Interviewer: The target is the bacterial S23 ribosomal protein.

Target sequence: MYKALRELRDFGFRDQITRSGLSIPSNIAEGMSRFSNKDKRHFLVIARGSCAELRTQVYIGIEIGYINEQQGRHWLQETRDISAMLHGLITTLNDEQNAAS

Starting minibinder: MSKKKKESEAERRRREAEDAEYLRDLDDAIDAAESFRDELDPDDPGDRELRDQLKRLIRALRRLKRRAEEEVRRRRAAA

This is the structural model for those sequences.
């Protein structure tokens, strides 16, 4: 019984992490392909939100034993690095837009 | 092609498709970021800052891609 319940929880949790993980590169690609800085920022903000969501899900997964701790620490490091770089890009795109107008 | 009992056949195919989509999306993100970087003027101070940030993002995306590829291989080996 516990195994069946764990598998159901694992599937739902895995699905949430998968959606968050897929959203990061897809929104970066979408944003970088847009013409306007406003559209670029829009998709980069979505990607940054997905980074924060994934970070939370990975942290919780480590705490409850669904994610291997060392593997989870790698995901936390990568998403934190990408989130910081997205923040810098969003900020610079705002400054460039303001300067150009 | 995972052959162990950890996943059903349908679950394995879905995971493998999601893995492939993730790696493809990482490639697309890298390519798009490189294209945007190349549109910017390295002699303009604002563009130069953005180019530097894009170079760092591209490196981070390439590291993430490499790690994702290792993770896919590890999951196949464990399955």
């Amino acid at each position: 019984m516990y195994k069946a319940l764990r598998e159901l929880r694992d599937f739902g949790f895995r699905d949430q992490i998968t959606r968050s993980g897929l959203s990061i590169p897809s929104n970066i690609a979408e944003g970088m392909s847009r013409f306007s800085n406003k559209d670029k920022r829009h998709f980069l903000v979505i990607a940054r939100g997905s980074c924060a969501e994934l970070r939370t899900q990975v942290y919780i997964g480590i705490e409850i034993g669904y994610i291997n701790e060392q593997q989870g620490r790698h995901w936390l490091q990568e998403t934190r690095d990408i989130s910081a770089m997205l923040h810098g890009l969003i900020t610079t795109l705002n400054d460039e837009q303001n300067a150009a107008s | 092609m995972s052959k162990k009992k950890k996943e059903s056949e349908a679950e394995r195919r879905r995971r493998e498709a999601e893995d492939a989509e993730y790696l493809r999306d990482l490639d697309d993100a890298i390519d798009a970021a490189e294209s945007f970087r190349d549109e910017l003027d390295p002699d303009d101070p604002g563009d130069r800052e953005l180019r530097d940030q894009l170079k760092r993002l591209i490196r981070a995306l390439r590291r993430l891609k490499r790690r994702a590829e290792e993770e896919v291989r590890r999951r196949r080996a464990a399955a």

The structures and binding effects described here may be plausible, but all are computed, not measured.

What happens with the binder mutation A32→I?

Designer: It is predicted to be harmful. Binder A32, in helix 1, rests against target A29 and M32, and with isoleucine there the binder cannot be placed reliably. The spot probably lacks room for a larger, branched side chain, so the starting design remains the current lead.

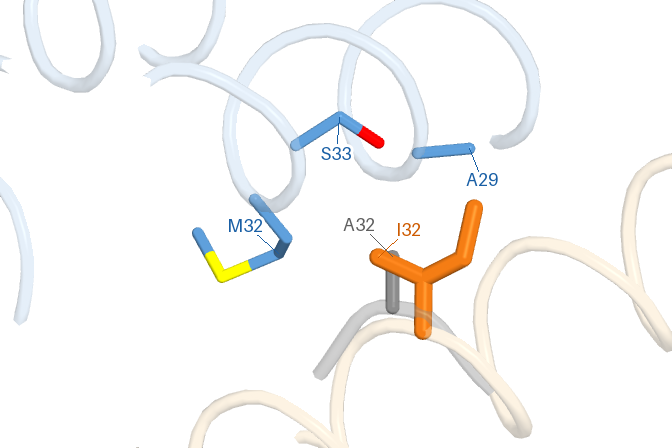
Binder A32→I is shown with the old side chain in gray, the new one in orange, and target A29, M32 and S33 in blue. Dashes in these pictures mark polar contacts in a single prediction; the discussion ignores those that don't recur across predictions.

Interviewer: What about A33→L together with R67→H?

Designer: Predicted binding is essentially unchanged. In helix 1, A33 only grazes target M32, whereas leucine lies against both M32 and I28. In helix 2, histidine keeps arginine's contact with target H74, adds W75 and E78, and hydrogen-bonds to W75. Elsewhere, contacts come and go: binder L50 gains target L89, for example, while binder L54 loses target M32. The added contacts bring no net benefit, and neither mutation is kept.

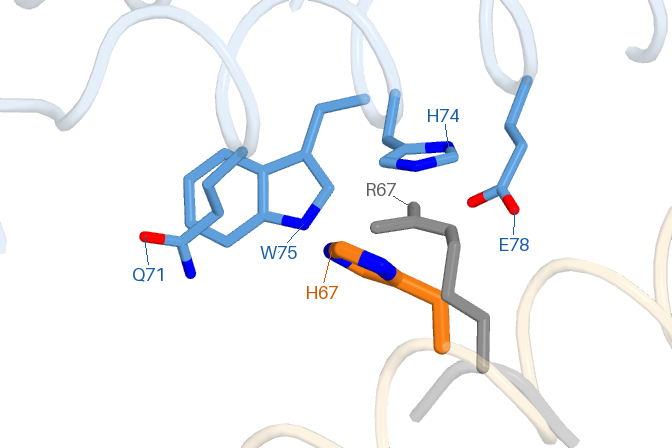
Binder R67→H is shown with target Q71, H74, W75 and E78.

Interviewer: How does R14→K in the binder fare?

Designer: It is predicted to be harmless, but no help. This helix 1 arginine just brushes target F11, and lysine finds no lasting partner, although binder D25 gains a hydrogen bond to target S26. A swap that preserves charge at the rim plausibly matters little. The current lead stays.

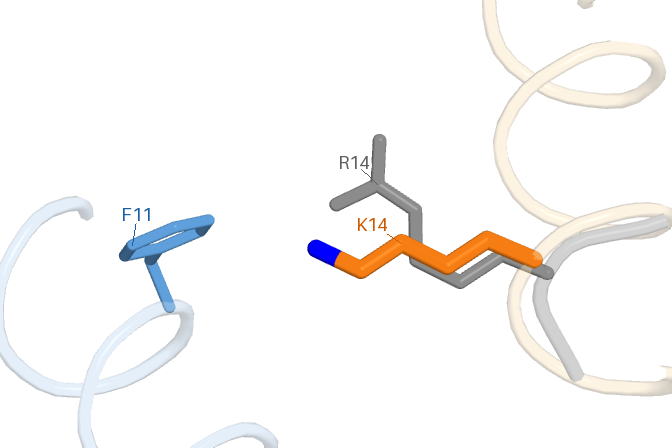
Binder R14→K appears beside target F11.

Interviewer: And L54→I?

Designer: That mutant comes out level in the prediction. L54, in helix 2, touches target M32 and L89. Isoleucine scarcely reaches L89, and binder A32 also loses target M32. A hydrophobic residue of the same size seems tolerable despite the looser fit, but leucine is retained.

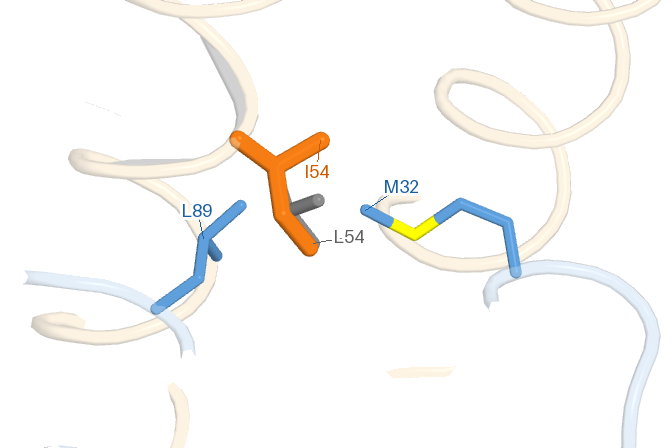
Binder L54→I is drawn with target M32 and L89.

Interviewer: What do E21→N and Y22→T do together?

Designer: They make a poorer predicted binder and are dropped. On helix 1, E21 leans on target L22, while Y22 covers target G21, L22 and P25. The mutant has no dependable bound structure. Threonine probably cannot replace a broad ring lying over glycine and proline, though either mutation could be responsible.

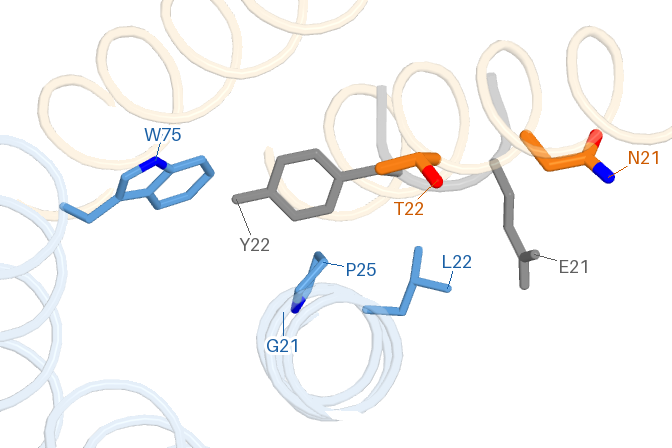
Binder Y22→T and E21→N are shown with target G21, L22, P25 and W75.

Interviewer: What is the result of E49→I?

Designer: It comes out far ahead in the prediction and becomes the current lead. The contacts do not explain why: both side chains at this helix 2 position merely skim target T92, and binder Q53 loses some packing against target G88. Removing a negative charge near a largely nonpolar patch might help, but that is conjecture.

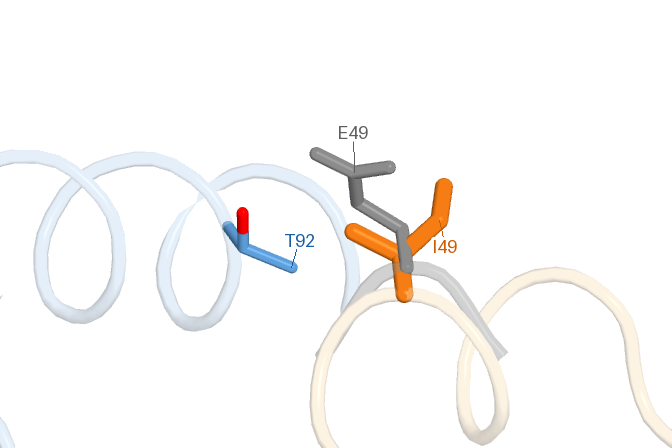
Binder E49→I appears next to target T92.

Interviewer: With I49 in place, what does F36→L do?

Designer: Predicted binding is sharply reduced, so F36 stays. This helix 1 ring spans target M32, K40 and L93, and the leucine mutant finds no convincing position on the target. Hydrophobicity alone seems insufficient here; the reach and flat face of the ring probably matter.

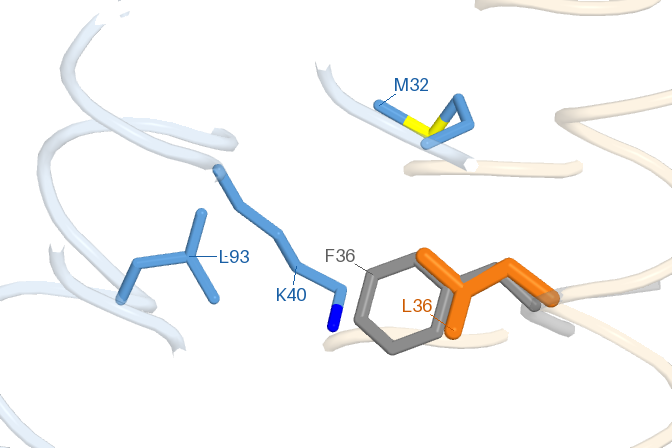
Binder F36→L is shown among target M32, K40 and L93.

Interviewer: How about E11→D with L54→F?

Designer: The predicted effect is strongly negative, and the pair is discarded. E11, in helix 1, has no stable target contact, while L54 fits against target M32 and L89. The mutant's placement is too uncertain to read. Phenylalanine may crowd a site that accepts isoleucine, and aspartate may weaken the helix, but their effects cannot be separated.

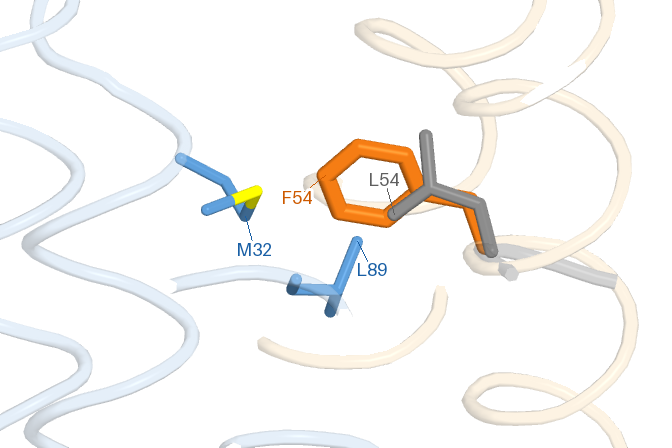
Binder L54→F is drawn with target M32 and L89.

Interviewer: What happens with A29→Y in the binder?

Designer: It falls far behind the current lead in the prediction. This helix 1 alanine nestles against target P25, I28 and A29, and tyrosine leaves no trustworthy model of the complex. The helices probably approach so closely that a methyl group fits and a ring does not.

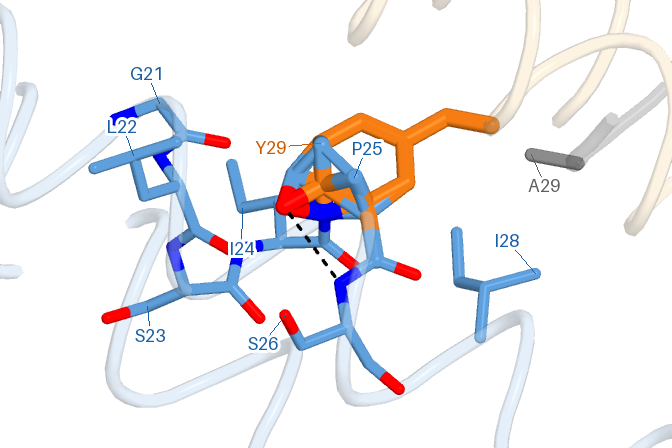
Binder A29→Y is shown with nearby target residues, including P25, S26 and I28.

Interviewer: And L64→V?

Designer: The predicted effect is neutral, and the current lead is unchanged. Both residues at this helix 2 position touch target E78, so the shorter one appears sufficient. Elsewhere, binder Y22 loses target G21, while binder D44 and D47 no longer sit near the like-charged target E96.

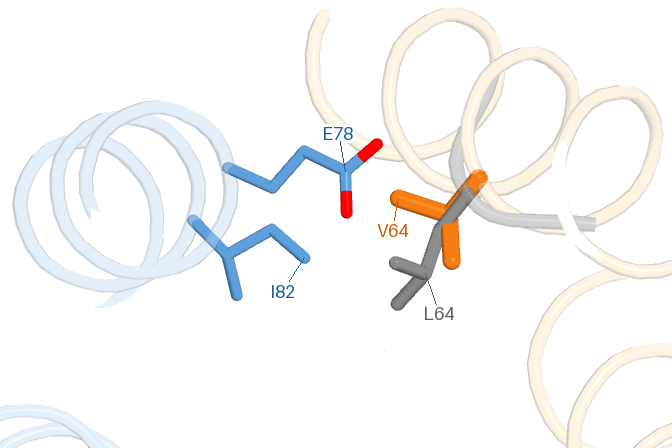
Binder L64→V appears with target E78 and I82.

Interviewer: What comes of L26→Q plus Q53→H?

Designer: That pair is predicted to be very harmful and is not kept. L26, in helix 1, lies against target P25. Q53, in helix 2, touches target L89 and hydrogen-bonds to target T92 and the backbone of G88. No reliable arrangement emerges for the mutant. Making a nonpolar contact polar could hurt, as could disturbing those bonds.

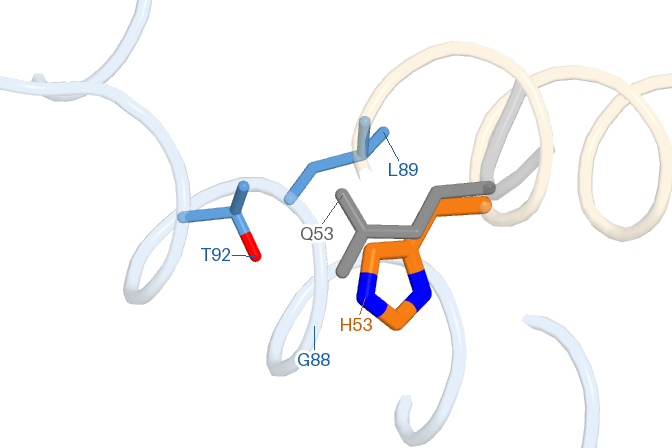
Binder Q53→H is shown with target G88, L89 and T92.

Interviewer: And if Q53→H comes with L64→T instead?

Designer: Predicted binding is reduced, so the current lead stands. Histidine rests on target G88 and L89 but makes neither of glutamine's hydrogen bonds. Threonine keeps the contact with target E78, while binder A60 loses target M85. The missing bonds are a plausible cause, since a rigid ring cannot position its polar atoms as glutamine does, but the threonine may contribute too.

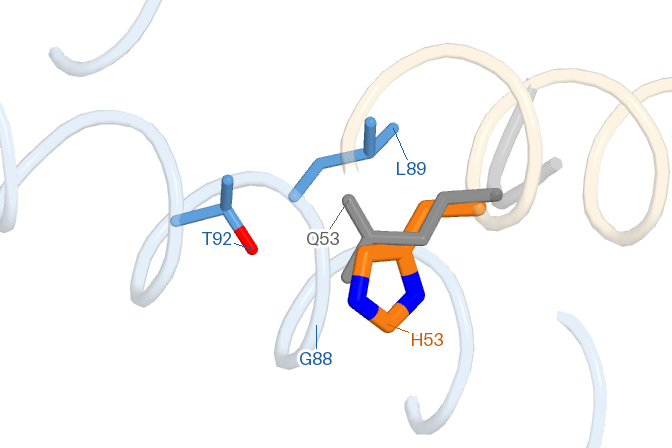
Binder Q53→H is drawn against target G88, L89 and T92.

Interviewer: What does A32→I do now that the binder carries I49?

Designer: It gives a much poorer predicted binder than the current lead. Alanine still sits against target A29 and M32, and isoleucine again leaves the docking unresolved. The gain at position 49 apparently does nothing to relieve crowding here.

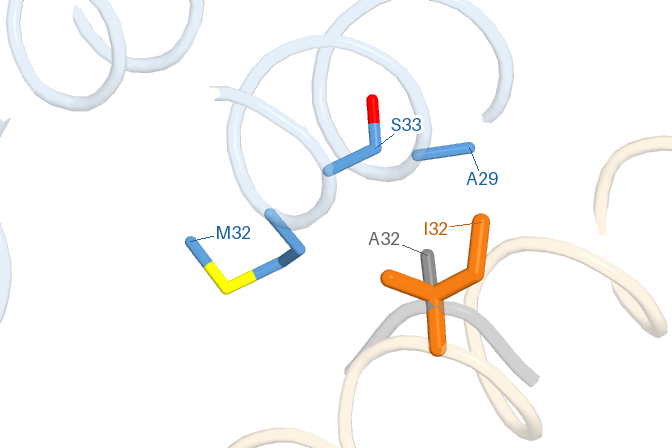
Binder A32→I appears with target A29, M32 and S33.

Interviewer: What about its neighbor, with A33→R?

Designer: The predicted effect is large and negative, so alanine stays. In the current lead, A33 touches target M32; with arginine, no bound position is credible. Leucine is tolerated here in the earlier double mutant, which suggests that the difficulty is putting a long, charged side chain into nonpolar surroundings.

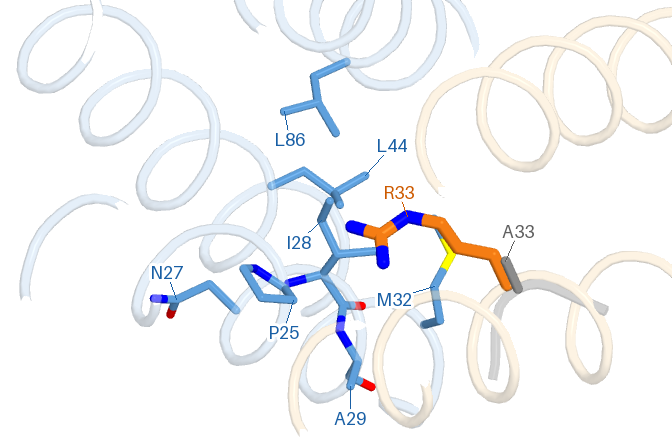
Binder A33→R is laid onto the earlier design's pose, with target residues including I28, A29, M32 and L86.

Interviewer: How does A32→L compare with the current lead?

Designer: It comes out behind in the prediction and is set aside. Leucine keeps alanine's contacts with target A29 and M32, but distant contacts shift. Binder D25 reaches target S26, binder R67 hydrogen-bonds to target H74, and binder A60 loses target M85. Extra bulk may nudge the whole binder, with leucine less disruptive than isoleucine because it branches farther from the backbone.

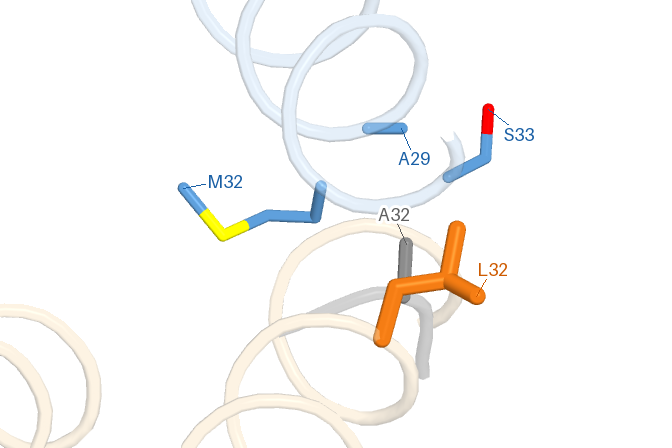
Binder A32→L is shown with target A29, M32 and S33.

Interviewer: What happens when E7→R is combined with L64→V?

Designer: Predicted binding is improved, and both mutations pass into the current lead. Position 7, in helix 1, has no persistent target contact before or after, and valine keeps leucine's contact with target E78. Binder D44 is no longer near target E96, but that also happens with L64→V alone, which is neutral. This points to E7→R or the combination, perhaps through overall charge, though the contacts offer no explanation.

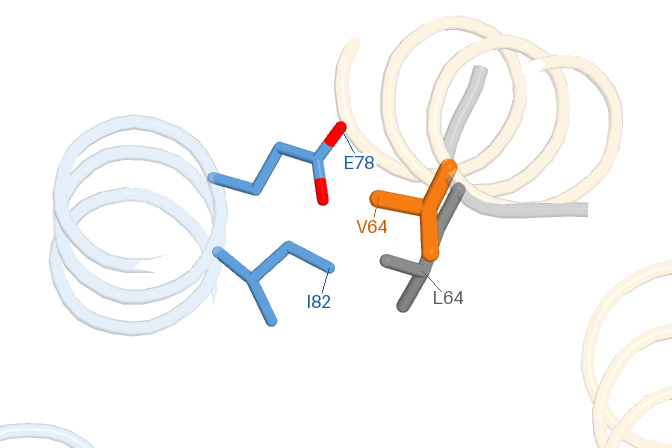
Binder L64→V is drawn beside target E78 and I82.

Interviewer: What about F36→Q with I49→V?

Designer: The mutant is a far poorer predicted binder, and neither mutation is carried forward. F36 lies against target M32 and K40, while I49 only grazes target T92. The mutant cannot be docked with any certainty. Losing the ring is the likelier cause, given the result for F36→L, but valine's share is unknown.

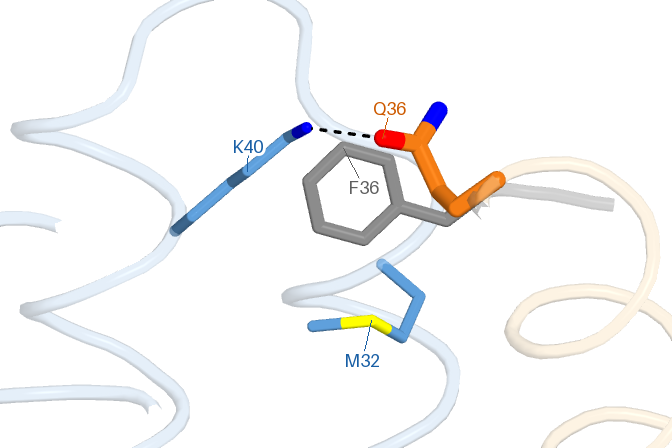
Binder F36→Q appears with target M32 and K40.

Interviewer: And D25→A?

Designer: It is predicted to be helpful and joins the current lead. Both residues at this helix 1 position touch target P25. Alanine plausibly suits proline's nonpolar ring better than a charged carboxylate does, and it also favors a helix. The predicted gain comes even though binder Y22 loses target L22 and binder L61 loses target I28.

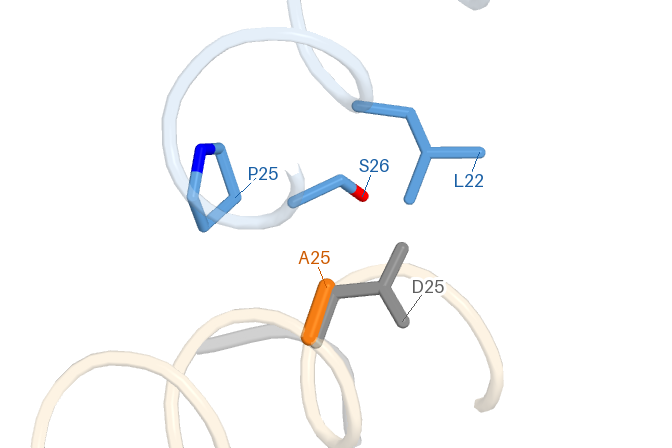
Binder D25→A is shown with target L22, P25 and S26.

Interviewer: Which design is best overall?

Designer: The one carrying E7→R, D25→A, E49→I and L64→V. It comes out far ahead of the starting design in the prediction, and its interface is modelled with confidence.

Final sequence: MSKKKKRSEAERRRREAEDAEYLRALDDAIDAAESFRDELDPDDPGDRILRDQLKRLIRALRRVKRRAEEEVRRRRAAA

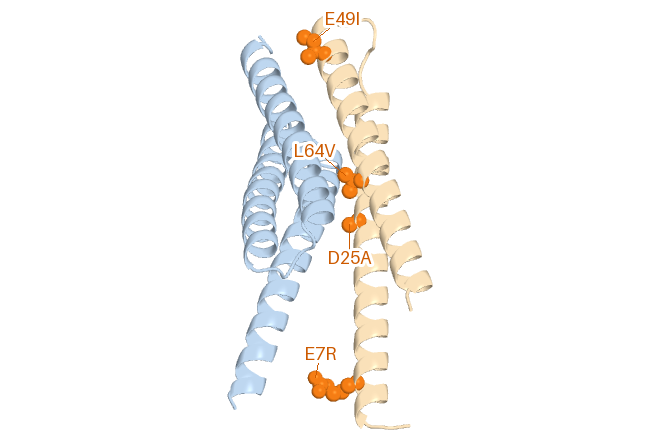
The whole final complex is shown with the target in pale blue, the binder in pale orange, and side chains that differ from the start as orange spheres.

Interviewer: So what does this target want from a binder?

Designer: The predictions favor two helices fitted closely to a mostly nonpolar surface. On binder helix 1, they favor alanine at 25, 29 and 32, facing the target stretch from P25 to M32. Aromatic rings flank those small residues: binder F36 against target M32, K40 and L93, and, on less direct evidence, binder Y22 over target G21 and P25.

On binder helix 2, L50, L54 and L57 supply hydrophobic contacts with target L93, L89 and M85. Glutamine appears preferred at binder position 53, where it hydrogen-bonds to target T92 and the G88 backbone. At the binder's margins, isoleucine is strongly favored over glutamate at 49, leucine or valine serves at 64, and arginine at 7 is favored alongside that valine.

The predictions argue against bulk at binder positions 29 and 32, arginine at 33, and loss of the ring at 36. Paired mutations also cast suspicion on a polar residue at 26, histidine at 53 and phenylalanine at 54. Extra contacts alone do not ensure better predicted binding, while every gain here involves replacing an acidic binder residue, even where it has little or no contact with the target.